The target is a recombinase.

Target sequence: MTLHNSTGKATKAQQARFERIKEIGCICCLKTLYVYEPPEIHHITDCGRRRGHDYTIGLCPWHHRGVSILPVQMAELAMGPSLARGAKPFRAHWGTDDELLAEQNRLIGVAA

Starting binder sequence: NEEFEERLKRMFEKNRDKYKGLSPKAQKLAEDFLEDLVKTGSVELTEEQSKKLLKILQSISERDRYLVVRLVEEFLREERREQNQ

Co-folded model of the target and the binder:
């Protein structure tokens, strides 16, 4: 892995962004269900490459990686589609990458 | 057991905002279901428990489903931690 490929070290402002994302919670859980769930930082990609640390959203382990202690059919019924189980249905249900990024930025107080 | 019952009380207190966000119907169903898990000492749902939970989820609102599932997940996660050294 090269040191300068696509997304390097996060600046102090970007580190503060990650902290605010973690405080806000999973955007899917918050958007529809108004519930805080601890998120992971998901880097939005374009043509398979990360766009950078400013193009990040918070997704809980289910919405990000399809991880649940309960059977996946039950998790999907209760929590909706996971990105890991298919990007197309995830985006159809929750929104496009740009829509989710815009909502994340609104929630953490970054102007569009 | 009283140890499991005390743990259940702590879990509800820890997750009070989620629990209080449930409709009264969903609160009762969640309480009854979680009490059953305490009595069995489950670290994962049996097939029978899974079928029961599915019926509960189908009988309540989308928002209540989410909250119930998160409470059940938290309980099972804590049971695994308590039973593993």

All structures and effects on binding described here are computed predictions, not measurements.

## Mutant 1

The first mutant pairs p.Glu62Ser and p.Arg70His in the binder's helix 5. Glu62 only grazes target Thr32 and Ala78, while Arg70 lies against target Met79 and forms a salt bridge with Glu37. The pair is predicted to destabilize the complex, so the starting design remains the current lead. No reliable pose emerges. Histidine, shorter and mostly neutral, probably cannot sustain the salt bridge, though the two edits are not separated here.

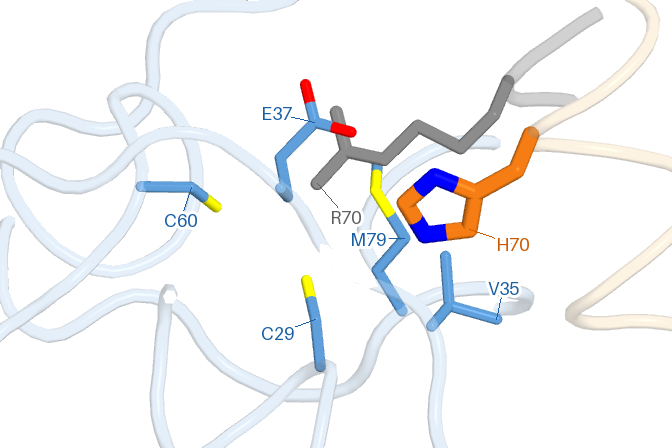
The p.Arg70His edit near target Val35, Glu37 and Met79, with the old side chain gray, the new one orange and target residues blue. The close-ups each come from a single predicted structure, whose polar contacts are dashed; a bond that most other predictions lack is treated as absent in the text.

## Mutant 2

Here p.Glu62Phe accompanies p.Leu76Trp, also in helix 5. Glu62 skims target Thr32 and Ala78, and Leu76 rests on target Ile69. Affinity is expected to fall, and neither edit is kept. The binder's placement becomes uncertain; either large aromatic may be hard to accommodate.

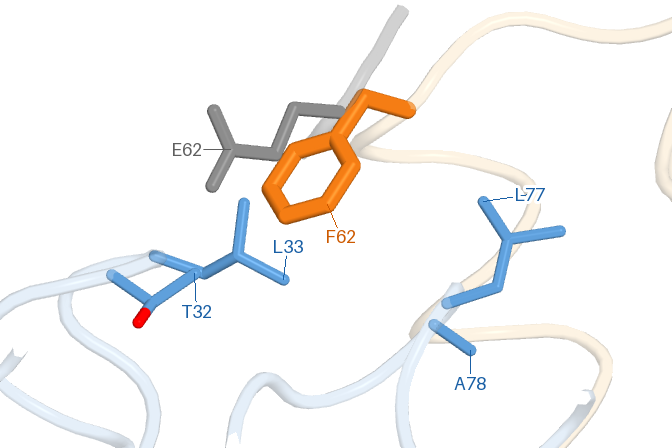
The p.Glu62Phe edit beside target Thr32, Leu33, Leu77 and Ala78.

## Mutant 3

The single edit p.Leu57Tyr replaces a helix 4 leucine that contacts target Met74. It is predicted to destabilize the complex and is set aside. There is no trustworthy pose to inspect, but the longer, rigid ring may lack room among its present neighbours.

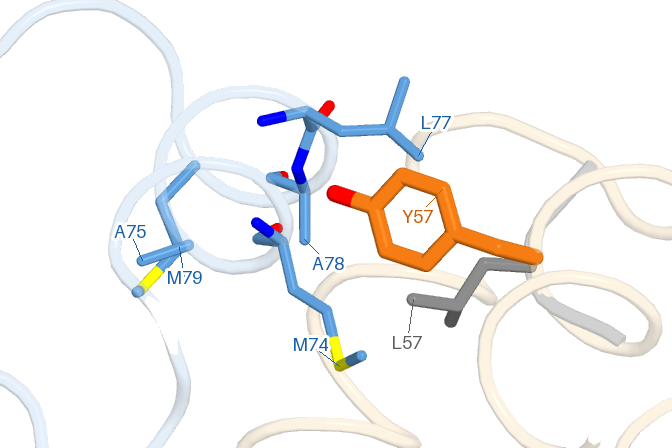
The p.Leu57Tyr edit, overlaid on the earlier design's pose, near target Met74, Leu77 and Ala78.

## Mutant 4

This mutant combines p.Leu54Gln in helix 4 with p.Val69Ala in helix 5. Leu54 brushes target Met74 and Leu77, while Val69 sits against target Leu70, Ala78 and Met79. The pair is expected to enhance affinity greatly and becomes the current lead.

The contacts do not explain the gain. Gln54 only grazes Met74, Ala69 scarcely reaches Leu70 and Ala78, and binder Leu45 and Glu73 both lose touch with Leu70. A smaller residue at 69 might relieve crowding, and alanine suits a helix better than valine, but neither edit is tested alone.

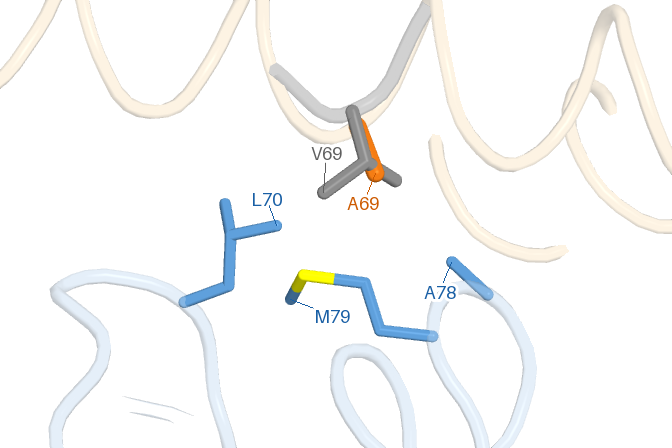
The p.Val69Ala edit facing target Leu70, Ala78 and Met79.

## Mutant 5

Next come p.Phe12Leu in helix 1 and p.Glu62Ser in helix 5. Neither old residue has a persistent target contact in the current lead. Together the edits are predicted to stabilize the complex, and both are carried forward.

The new residues make no lasting contact either, but binder Glu73 now packs against target Leu70 and Met79. The effect is presumably indirect, perhaps a small adjustment of the helices. Ser62 is tolerated here, which points suspicion at His70 in mutant 1.

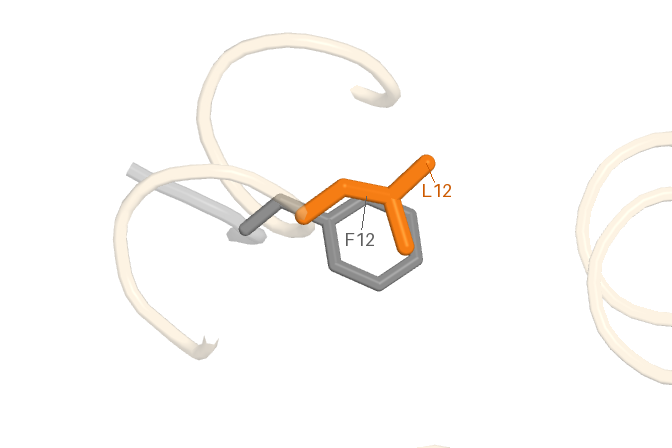
The p.Phe12Leu edit, with no target residue close enough to be drawn.

## Mutant 6

The edit p.Leu57Tyr returns on the new background, where Leu57 still contacts target Met74. This time it is expected to enhance affinity, and the mutant becomes the current lead.

Tyr57 hydrogen-bonds to the backbone of Met74 and packs against Met74, Leu77 and Ala78, so both ring and hydroxyl find a use on this target helix. Binder Gln54 settles against Met74 and Leu77, and Leu45 reaches target Pro71, although Arg65 loses Leu77 and Glu73 loses Met79. The contrast with mutant 3 must involve the four intervening edits. My guess is that Ala69 makes room, since Val69 also lay against Ala78.

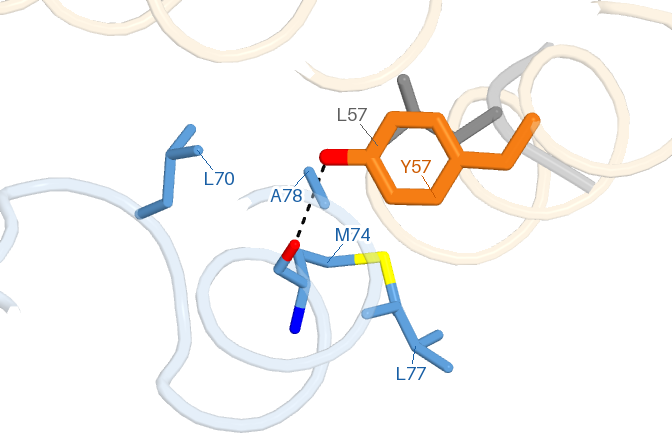
The p.Leu57Tyr edit among target Leu70, Met74, Leu77 and Ala78.

## Mutant 7

Now p.Arg70His is paired with p.Asn1Gln. The binder's terminal Asn1 has no steady target contact, while Arg70 retains its Glu37 salt bridge and Met79 packing. A large drop in affinity is expected, and the current lead stands.

His70 still touches both target residues, but a hydrogen bond replaces the salt bridge, and binder Arg77 loses target Ile69. Gln1 stays out of the interface. The lost charge pairing is the likeliest cause, consistent with mutant 1.

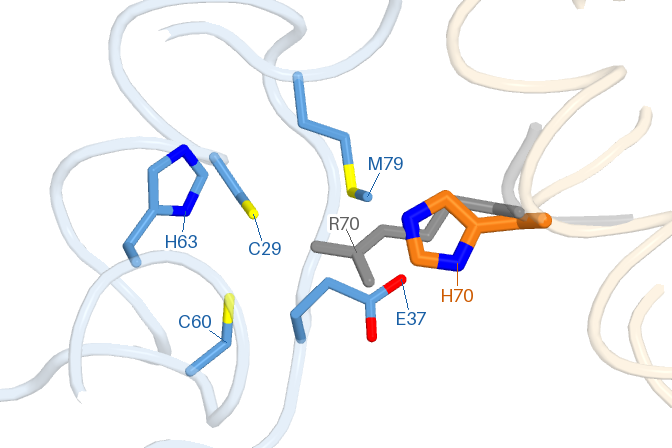
The p.Arg70His edit near target Glu37, His63 and Met79.

## Mutant 8

The edit p.Tyr66Glu changes a helix 5 residue nestled among target Cys29, Thr32, Leu33, Val35 and Met79. It is predicted to destabilize the complex severely and is dropped. The model finds no dependable pose. Glutamate probably fails twice over, removing a broad ring and putting a charge into a largely hydrophobic patch.

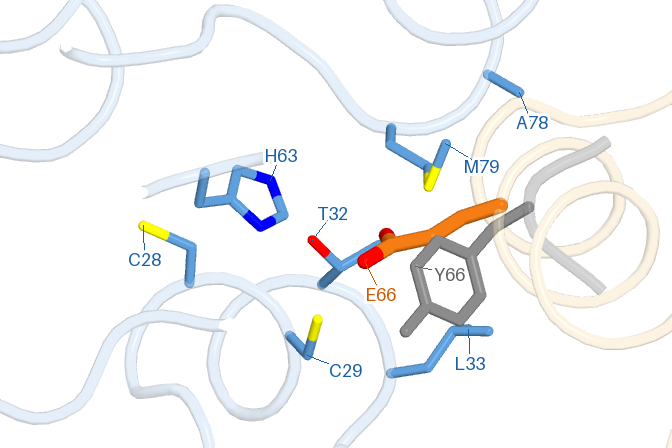
The p.Tyr66Glu edit, superposed on the earlier design's pose, near target Cys29, Thr32, Leu33 and Met79.

## Mutant 9

This mutant carries p.Gln54Tyr and p.Leu76Glu. Gln54 lies on target Met74 and Leu77, and Leu76 on target Ile69. The combination is expected to reduce affinity sharply and is not kept.

Tyr54 contacts target Gln73 and Met74, while Glu76 stays on Ile69. Binder Phe33 gains target Leu70 and Arg65 regains Leu77, but Tyr57 loses its hydrogen bond, Glu73 loses Leu70 and Arg77 loses Ile69. The ring may displace helix 4, and a carboxylate is a poor partner for isoleucine; either could be responsible.

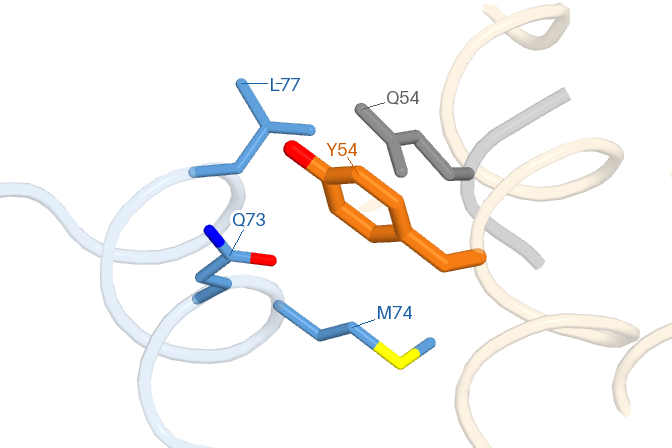
The p.Gln54Tyr edit beside target Gln73, Met74 and Leu77.

## Mutant 10

With p.Arg65Phe, an aromatic replaces the helix 5 arginine that leans on target Ala78. The edit is predicted to destabilize the complex strongly, leaving the current lead unchanged. No convincing pose remains to show why. Arginine can lay its flexible stem on a surface while keeping its charge in water, which a rigid phenyl ring cannot imitate.

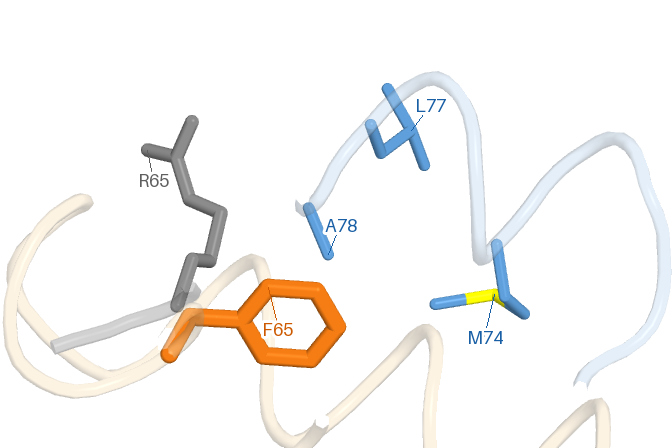
The p.Arg65Phe edit near target Met74, Leu77 and Ala78.

## Mutant 11

Two helix 5 edits come together, p.Glu73Phe and p.Leu76Tyr. Glu73 hydrogen-bonds to target Ser68 and contacts Ile69 and Leu70, while Leu76 also touches Ile69. Affinity is expected to fall steeply, and both edits are discarded. The binding pose is unresolved. Phenylalanine cannot make the Ser68 hydrogen bond, and two rings may crowd this target loop.

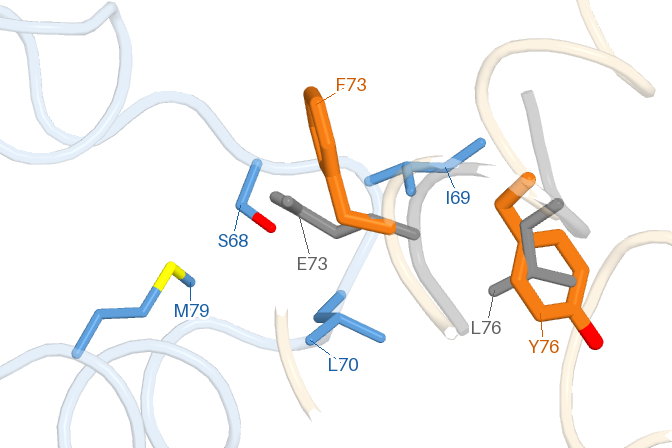
The p.Glu73Phe and p.Leu76Tyr edits, laid onto the earlier design's pose, by target Ser68, Ile69 and Leu70.

## Mutant 12

Here p.Gln54Ser joins p.Tyr66Met. Gln54 contacts target Met74 and Leu77, and Tyr66 spans target Cys29, Thr32, Leu33, Val35 and Met79. The mutant is predicted to destabilize the complex and is not adopted.

Ser54 keeps only Met74, and Met66 gives up Cys29 and Val35. Binder Arg63 loses Leu33, though Leu45 gains target Leu70. Methionine seems to suit the patch better than glutamate while covering less of it than tyrosine, but the shorter Ser54 may share the cost.

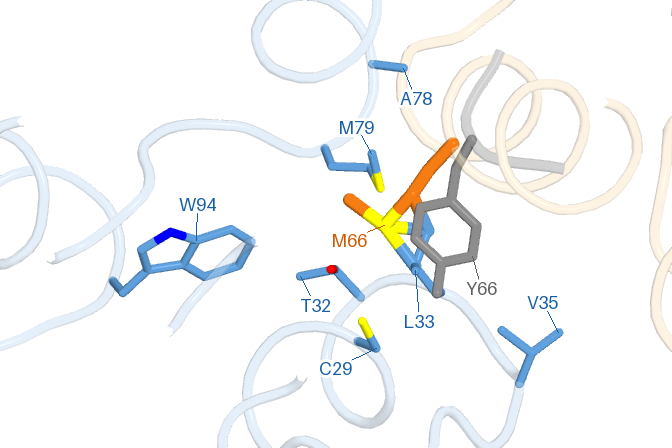
The p.Tyr66Met edit among target Cys29, Thr32, Leu33, Val35 and Met79.

## Mutant 13

The edits are p.Leu53Phe, where the helix 4 leucine touches target Met74, and p.Arg70Met, where arginine contacts target Met79 and pairs with Glu37. They are expected to reduce affinity greatly, and the current lead holds. The binder cannot be placed with confidence. Like histidine, methionine lacks arginine's dependable positive charge, although the bulk of Phe53 could also matter.

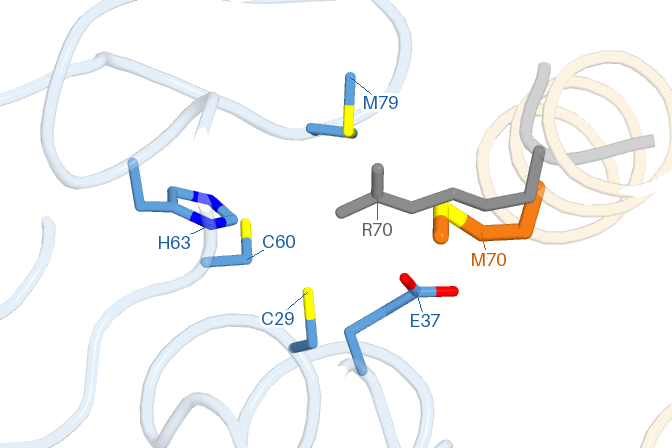
The p.Arg70Met edit near target Cys29, Glu37 and Met79.

## Mutant 14

This mutant alters helix 5 neighbours with p.Leu76Met and p.Arg77Gln. Both old residues pack against target Ile69. A large destabilization is predicted, so neither is retained.

Met76 still contacts Ile69, but Gln77 hardly reaches it, and binder Gln54 loses target Leu77. Thinner coverage of Ile69 may contribute, though these modest contact changes do not fully account for so large an effect.

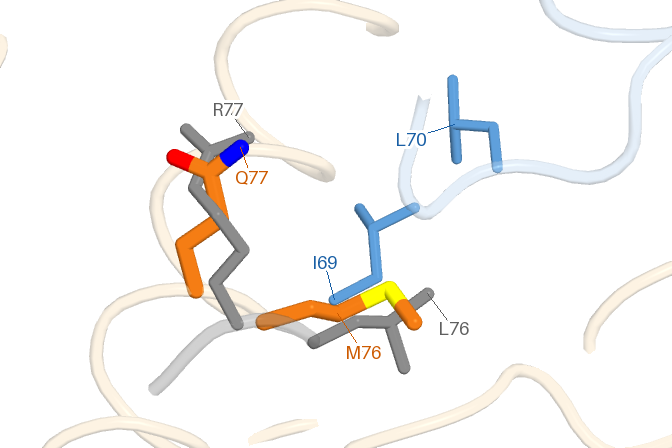
The p.Leu76Met and p.Arg77Gln edits beside target Ile69 and Leu70.

## Mutant 15

The edit p.Leu45Ile swaps isomers in a binder loop, where Leu45 touches target Pro71. Predicted affinity is essentially unchanged, and the current lead keeps its leucine. Ile45 makes the same contact, suggesting that either aliphatic shape serves here.

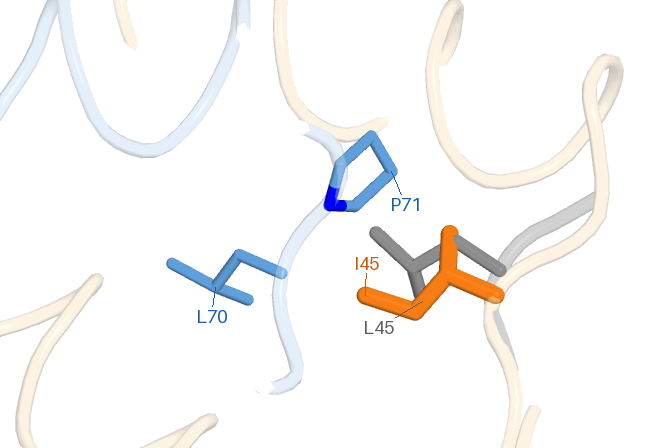
The p.Leu45Ile edit next to target Leu70 and Pro71.

## Mutant 16

This mutant combines p.Leu45Tyr with p.Ser50Phe. Leu45 rests on target Pro71, and Ser50, in helix 4, on target Met74. The pair is predicted to destabilize the complex markedly and is not carried forward.

Tyr45 now contacts target Gln73, including a backbone hydrogen bond, and Phe50 lies on Gln73 and Leu77. Meanwhile binder Tyr57 loses its hydrogen bond to Met74, and Arg77 loses target Ile69. The added bulk seems to shift the binder, buying new contacts at the expense of established ones.

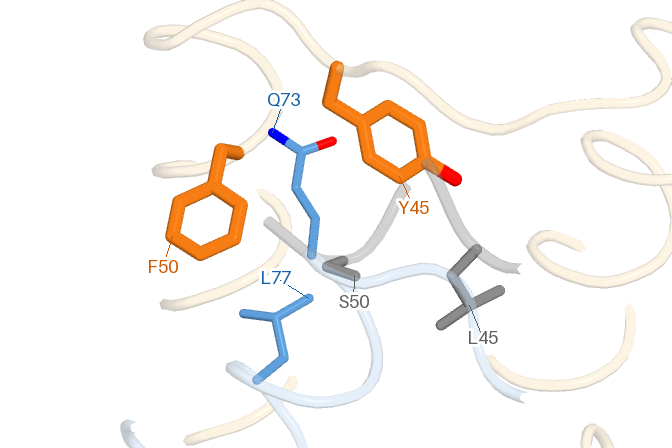
The p.Leu45Tyr and p.Ser50Phe edits near target Gln73 and Leu77, with the old binder laid onto the new pose.

## What the target wants

The best design overall is mutant 6, carrying p.Phe12Leu, p.Leu54Gln, p.Leu57Tyr, p.Glu62Ser and p.Val69Ala. Its interface is modelled with confidence, and it is expected to have much higher affinity than the starting design.

Final binder sequence: NEEFEERLKRMLEKNRDKYKGLSPKAQKLAEDFLEDLVKTGSVELTEEQSKKLQKIYQSISSRDRYLVARLVEEFLREERREQNQ

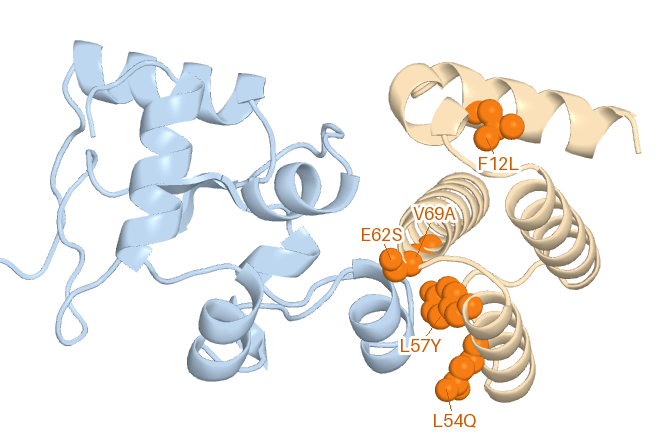
The whole final complex, with the target pale blue, the binder pale orange and side chains that differ from the start as orange spheres.

The predictions favor an interface carried by binder helices 4 and 5. Position 66 wants a broad aromatic on the hydrophobic patch around target Leu33, Val35 and Met79. Position 70 appears to need arginine's reach and charge for target Glu37, which binder Lys18 also pairs with. Tyrosine at 57 covers target Met74, Leu77 and Ala78 and hydrogen-bonds to the backbone, but is favored only on the background containing Gln54, Ala69, Leu12 and Ser62.

Along the target's Ser68 to Pro71 loop, the predictions favor keeping binder Glu73 for its hydrogen bond, Leu76 and Arg77 against Ile69, and leucine or isoleucine at 45. These preferences are less certain where edits came in pairs.

They disfavor a charge at binder position 66, loss of the charge at 70, and phenylalanine at 65. Every mutant with a new aromatic at 45, 50, 53, 54, 62, 73 or 76 also fares worse, though always with a second edit. Added bulk is favored only where it seems to have room and leaves the existing polar contacts intact.